User: How does a binder grip a protein's strands when exposed hydrophobic groups (Ile37, Leu59, Met63, Trp100) lie among charged ones (Asp35, Asp38, Arg57)? The target is a DUF6504 family protein from Alicyclobacillus, and the binder is a nanobody, numbered sequentially.

Target: MSRILHRSIEILEFASDGFTPRVFQDRGVIRVITDLIDRWAESGDWLNGERDRWVFRILTEDMSVFDIERVEEPVLGAETRSTAVDPVRYGVRWYLYRVWD

Starting nanobody: QVQLVETGGGLVQAGGSLRLSCATSGFTYTNYIEGWYRQAPGKERELVASILNSGREYYADSVKGRFTISRDNAKNTISLEMNSLKPDDTAVYYCNIRLLGRDITTNWGQGTQVTVSS

This is the structural model for those sequences.
Amino acid sequence: MSRILHRSIEILEFASDGFTPRVFQDRGVIRVITDLIDRWAESGDWLNGERDRWVFRILTEDMSVFDIERVEEPVLGAETRSTAVDPVRYGVRWYLYRVWD
Amino acid sequence: QVQLVETGGGLVQAGGSLRLSCATSGFTYTNYIEGWYRQAPGKERELVASILNSGREYYADSVKGRFTISRDNAKNTISLEMNSLKPDDTAVYYCNIRLLGRDITTNWGQGTQVTVSS
Repeated sequence: MSRILHRSIEILEFASDGFTPRVFQDRGVIRVITDLIDRWAESGDWLNGERDRWVFRILTEDMSVFDIERVEEPVLGAETRSTAVDPVRYGVRWYLYRVWD
Repeated sequence: QVQLVETGGGLVQAGGSLRLSCATSGFTYTNYIEGWYRQAPGKERELVASILNSGREYYADSVKGRFTISRDNAKNTISLEMNSLKPDDTAVYYCNIRLLGRDITTNWGQGTQVTVSS
């Protein structure tokens, strides 16, 4: 059974690959990731403004199972250059998407 | 299909010991967590101890130092050795397997009553 949380989190530490999260903070609580169960990419629903994302299914020290998402989102308020060759800048955001009870 | 069979519950005096066992079968070997949960009357079911298929163990604070989880791969059983039992440990104890695939599934045993008298 799972519960959707879908709230913003901060990754405090990555594995040596610079991509796999190892420590994150959720509402002031620091959680240490001890195991990566799976990782996959999901296509967003572009018609509804959803972006592609990576999902990480992980275990924390207490054997809790979470799905964490990495999403590239346009940077709000970023200067948009008018030249045709300059892409919109994107920021990486991390979300705690789901807990498996 | 996954099957879980618990044994070892009963009545014991405070300070005593019990050993619960759970025979597991009916799943292919993947990443999984096996565990023991308990539920006392009027309370929510709570995790007591768990063991990952790699051997990593976890214990609830209320049982650390008193309870030991172990796995016998040859017999496909997990056990919970409970020492220094207290009346607060009285509950129905459930064996549990969480299969950690693309879909996470949770399987429960029927439960075994543990009663600790003062």

Reply: It has to cover the hydrophobic groups without stranding the charges. All structures and outcomes here are computed, and none has been tested experimentally. Each variant is compared with the reference, the best design so far.

User: In CDR2, the binder's Arg56 forms a salt bridge with target Asp35, hydrogen-bonds to Thr34 and rests against Met63. How would Arg56→Lys change engagement?

Reply: It is predicted to weaken engagement, leaving no reliable pose. Lysine keeps the charge but probably cannot reproduce arginine's spread of hydrogen bonds.

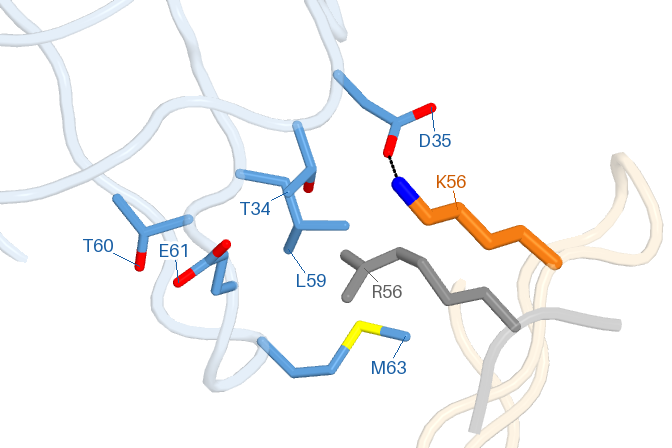
Arg56→Lys near target Thr34, Asp35 and Met63, with the old side chain gray, the new one orange and target residues blue. These views use one predicted model apiece and draw its polar contacts as dashes; some don't hold up in repeat predictions, and the text doesn't count them.

User: Binder Leu52, also in CDR2, lies against target Leu59. Is Leu52→Ile + Arg56→Pro favourable?

Reply: No, it is predicted to be strongly unfavourable, with no dependable placement. Proline removes the charge and constrains the backbone, though isoleucine's branching may also contribute.

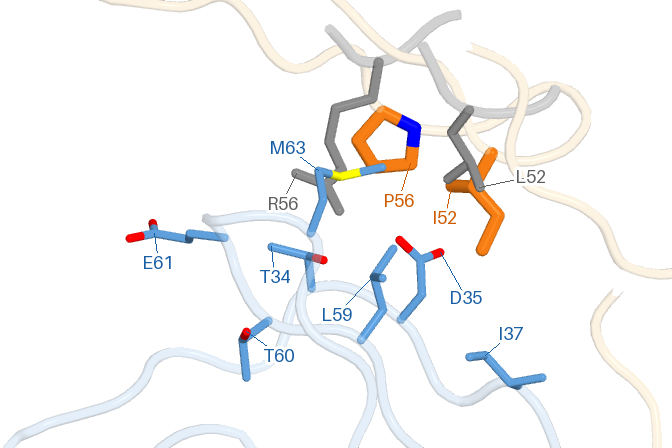
Leu52→Ile + Arg56→Pro near target Thr34, Asp35 and Leu59.

User: I'm worried Arg56→Met might wreck binding, given that salt bridge. Should I be?

Reply: Yes, binding is predicted to worsen, and the pose is uncertain. A long nonpolar chain apparently cannot replace the polar contacts.

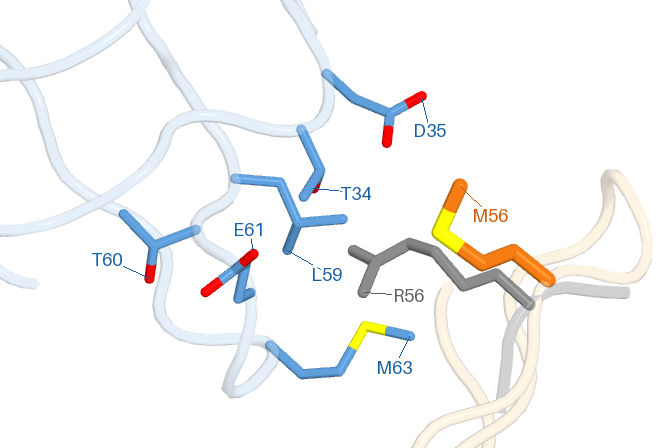
Arg56→Met near target Thr34, Asp35 and Met63.

User: Binder Asp103, in CDR3, has no consistent target contact. Tell me whether Asp103→Pro gains or loses affinity.

Reply: It gains predicted affinity and becomes the reference. Proline makes no consistent contact either, but binder Asn31 now meets target Ile37, and Arg56 bonds to target Thr60's backbone. Binder Arg98 loses its hydrogen bond to target Met63's backbone. Proline may stiffen the loop in a useful shape.

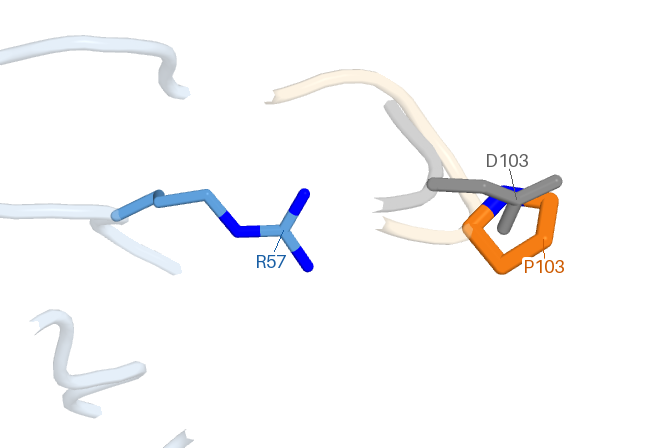
Asp103→Pro near target Arg57.

User: Binder Tyr58, in CDR2, covers target Glu61, Asp62 and Met63, while Ile104, in CDR3, contacts target Arg57 and Trp100. Would dropping Tyr58→Glu + Ile104→Val from my panel mean missing a better binder?

Reply: No, predicted binding declines sharply, and no convincing pose emerges. Glutamate beside two target acids could be repelled, but the edits aren't separated.

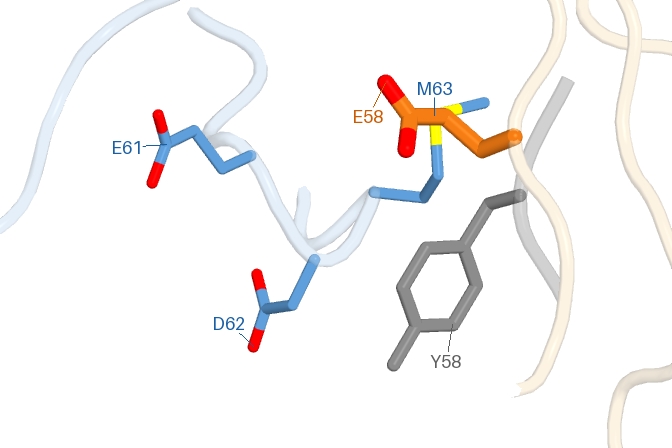
Tyr58→Glu near target Glu61, Asp62 and Met63.

User: In the reference's CDR3, Leu100 touches target Ile37, and Arg102 pairs with target Asp38 and leans on Trp40. What would Leu100→Tyr + Arg102→Tyr do to engagement?

Reply: Modelled engagement is far weaker, with no reliable pose. Crowding by the rings or loss of the salt bridge could explain it.

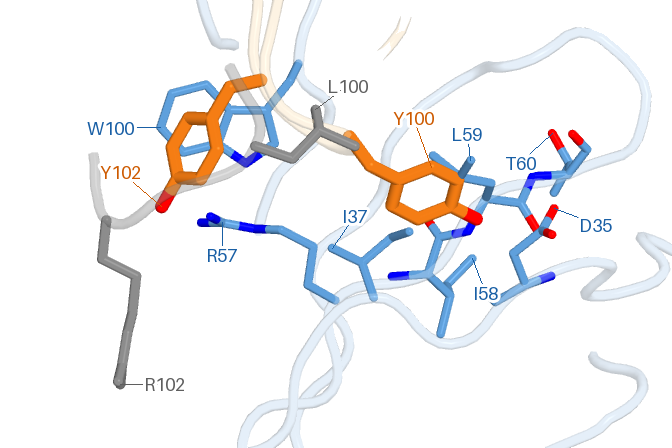
Leu100→Tyr + Arg102→Tyr, overlaid on the reference pose, near target Ile37, Arg57 and Trp100.

User: Binder Arg98, in CDR3, only grazes target Met63, Val65, Trp100 and Asp101. Is Arg98→Leu a favourable change?

Reply: No, it is computed to be highly unfavourable, and the placement is unresolved. Such light contacts don't explain that. Arginine may support the loop or complement the target's nearby negative charge.

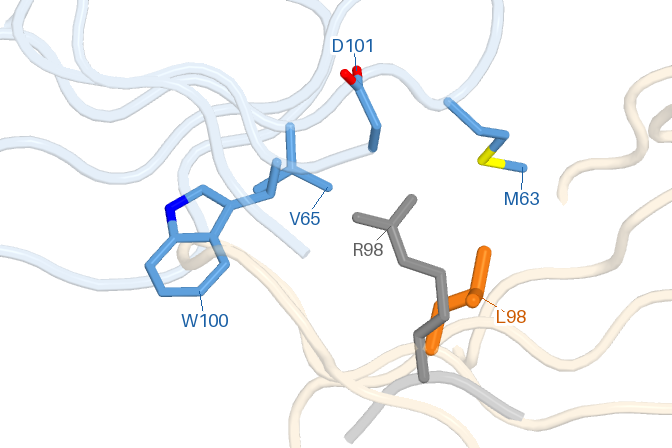
Arg98→Leu, overlaid on the reference pose, near target Met63, Val65, Trp100 and Asp101.

User: Binder Arg56 now bonds to the target's Thr60 and Glu61 backbone as well as Thr34 and Asp35. Should Arg56→Trp worry me?

Reply: Yes, binding is expected to worsen greatly, without a trustworthy pose. A rigid, uncharged ring is unlikely to satisfy so many polar partners.

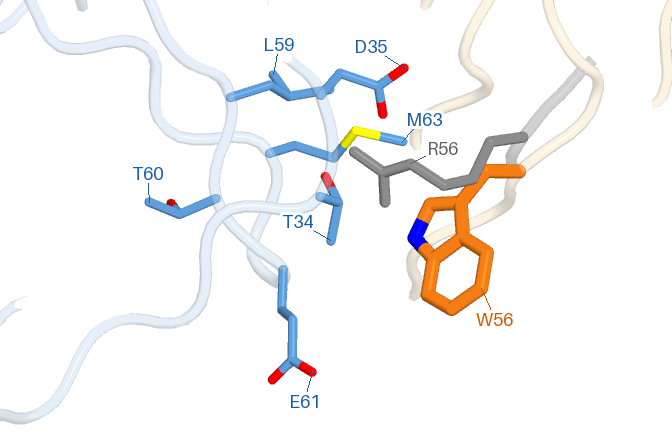
Arg56→Trp near target Thr34, Asp35, Thr60 and Glu61.

User: Neither binder Tyr29, in CDR1, nor Pro103 keeps a lasting target contact. Does Tyr29→Ser + Pro103→Gly gain or lose affinity?

Reply: It loses much of its predicted affinity. Neither new residue holds a contact. Binder Ile104 gains target Val65, but Asn31 leaves target Ile37, Leu52 leaves Met63, and Arg56 loses its Thr60 bond. Either edit might loosen a loop.

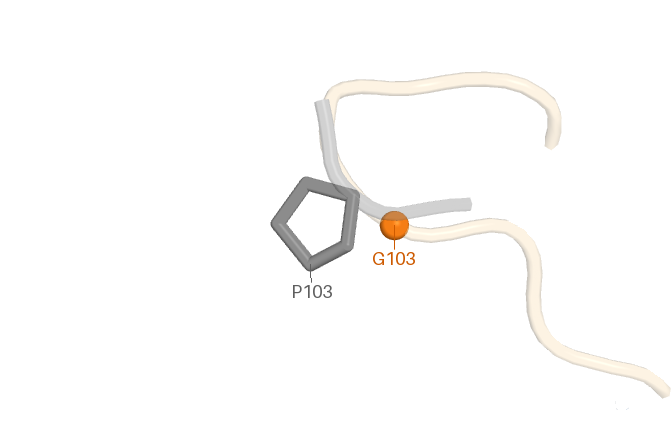
Pro103→Gly, with no target residue close enough to draw.

User: I'm tempted to drop Tyr29→Ser + Ile104→Val, which changes that non-contacting tyrosine and the binder residue against target Arg57 and Trp100. Would I miss a better binder?

Reply: No, predicted binding falls steeply. Valine keeps both partners, binder Pro103 reaches target Trp100, and Arg98 regains its Met63 bond. However, Asn31 leaves target Ile37, and Arg56 loses both backbone bonds. Both variants with Ser29 lose the Ile37 contact, suggesting, without proof, that tyrosine organizes CDR1.

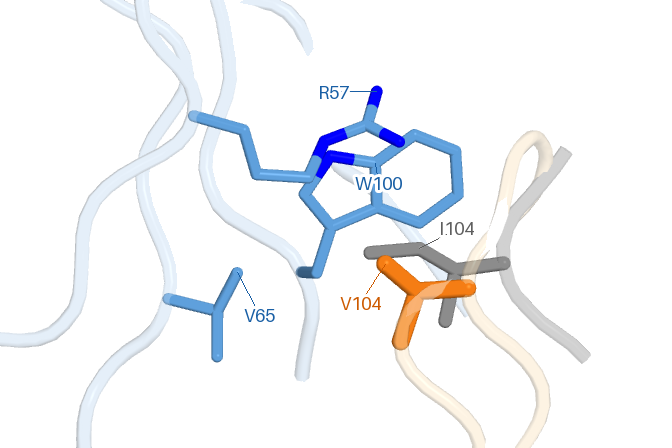
Ile104→Val near target Arg57, Val65 and Trp100.

User: Binder Arg102 meets target Asp38 and Trp40, and Ile104 meets Arg57 and Trp100. How would Arg102→Met + Ile104→Trp affect engagement?

Reply: It is predicted to weaken it greatly, leaving the pose uncertain. Methionine cannot form the salt bridge, and tryptophan may be too large; either could be responsible.

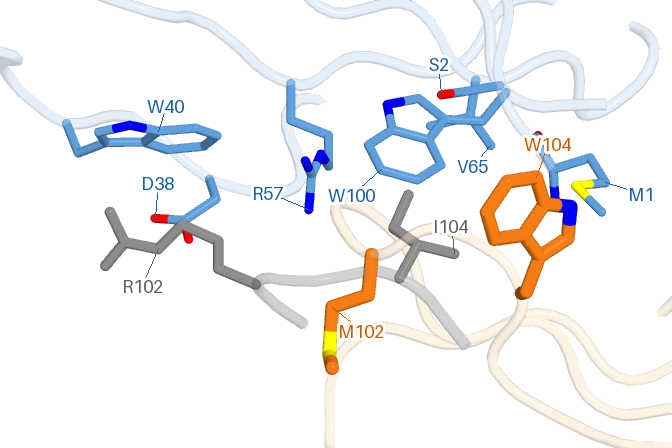
Arg102→Met + Ile104→Trp, overlaid on the reference pose, near target Asp38, Trp40, Arg57 and Trp100.

User: With Pro103 present and binder Arg56 also bonding to the target's backbone, is Arg56→Met favourable?

Reply: No, it is predicted to be very unfavourable, again without a dependable pose. Methionine could cover target Met63 but presumably leaves the polar partners unsatisfied.

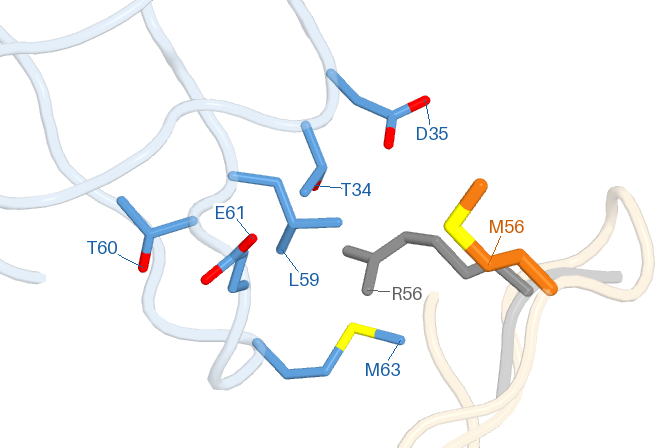
Arg56→Met in the Pro103 design, near target Thr34, Asp35, Thr60 and Glu61.

User: Should I worry about Ile104→Gln, at the binder's contact with target Arg57 and Trp100?

Reply: Yes, modelled binding is much worse. Glutamine keeps Arg57 but loses Trp100. Binder Arg98 gains target Val65, while Arg56 loses Met63 and both backbone bonds. A polar amide probably suits this hydrophobic patch poorly.

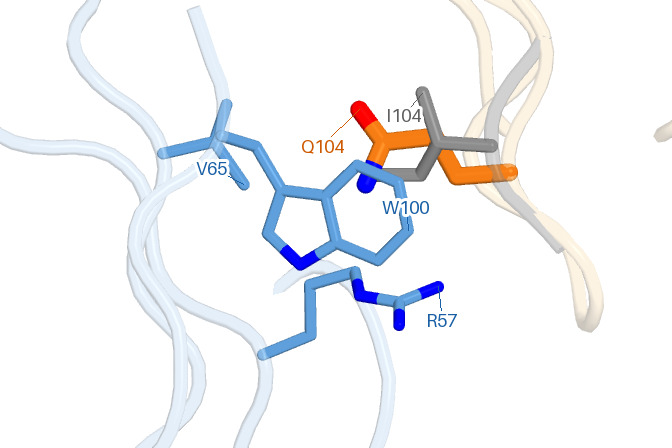
Ile104→Gln near target Arg57, Val65 and Trp100.

User: Beside binder Arg56 and its polar network, binder Glu57 only brushes target Met63. Tell me whether Arg56→Asn + Glu57→Pro gains or loses affinity.

Reply: It suffers a large predicted loss, and no credible pose emerges. Asparagine is short and neutral, and proline may distort CDR2.

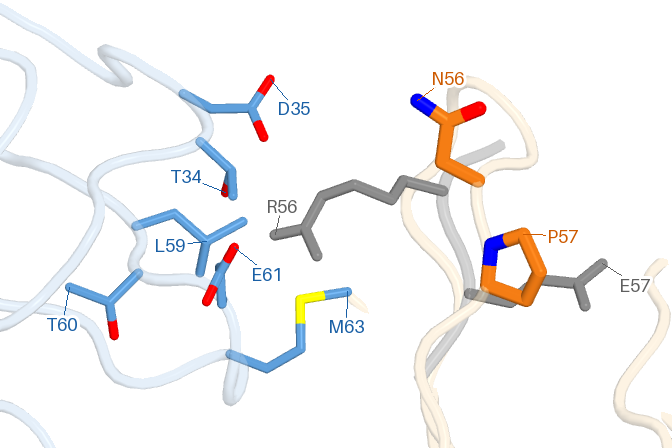
Arg56→Asn + Glu57→Pro near target Thr34, Asp35 and Met63.

User: Ile104→Leu keeps a hydrophobic binder residue facing target Arg57 and Trp100. Would skipping it mean missing a better binder?

Reply: No, binding is predicted to decline. Leucine retains both partners and adds target Val65, and binder Arg98 regains its Met63 bond, so the contacts don't explain the decline. Branching next to the backbone, which leucine lacks, may help shape the loop.

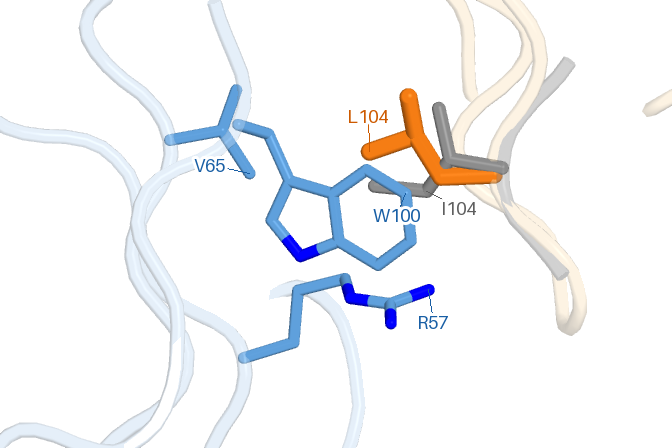
Ile104→Leu near target Arg57, Val65 and Trp100.

User: Binder Glu57 skims target Met63, and Ile104 rests on target Arg57 and Trp100. How would Glu57→Ile + Ile104→Val change engagement?

Reply: It strengthens predicted engagement and becomes the reference. Ile57 still only skims Met63, Val104 keeps both partners, and binder Pro103 now contacts target Trp100. Removing a negative charge near the target's acidic loop may help. Neither edit is tested alone, and Val104 also appears in two much poorer variants, so the credit belongs to the pair.

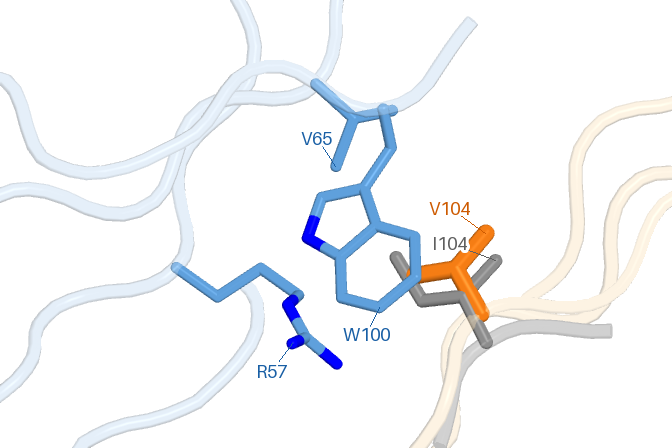
Ile104→Val near target Arg57, Val65 and Trp100.

User: Which design is best overall?

Reply: The one carrying Glu57→Ile + Asp103→Pro + Ile104→Val, which is predicted to bind far better than the start and has a confidently modelled interface.

Final nanobody: QVQLVETGGGLVQAGGSLRLSCATSGFTYTNYIEGWYRQAPGKERELVASILNSGRIYYADSVKGRFTISRDNAKNTISLEMNSLKPDDTAVYYCNIRLLGRPVTTNWGQGTQVTVSS

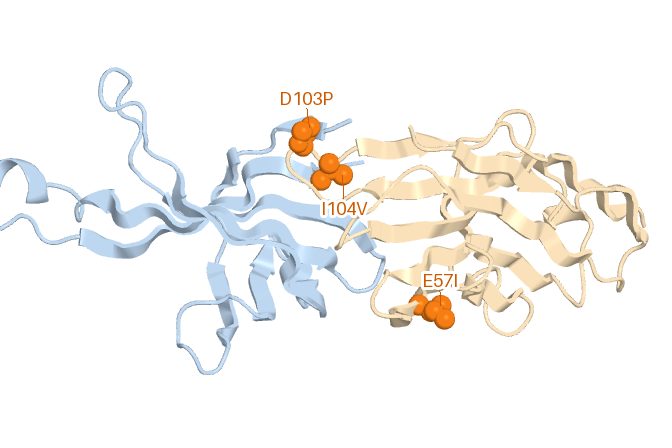
The final complex, with the target pale blue, the binder pale orange and side chains that differ from the start as orange spheres.

User: What does this target want from a binder?

Reply: The predictions favor arginine at binder position 56, engaging target Thr34, Asp35 and the Thr60 and Glu61 backbone; every replacement tried fares worse. Around it, binder Ile33 and Leu52 give hydrophobic cover to target Leu59 and Met63, and Tyr58 lays its ring over the acidic loop.

In CDR3, they favor Arg98, which bonds to the target's backbone in the final model, proline at 103, and a compact, beta-branched hydrophobic residue at 104 against target Arg57 and Trp100. Binder Leu100 covers target Ile37, and Gly101 bonds through its backbone to target Arg57.

They argue against glutamine or leucine at 104 and, less certainly because those edits come in pairs, against an acid at 58, bulky rings in CDR3, or replacing Tyr29 or Arg102.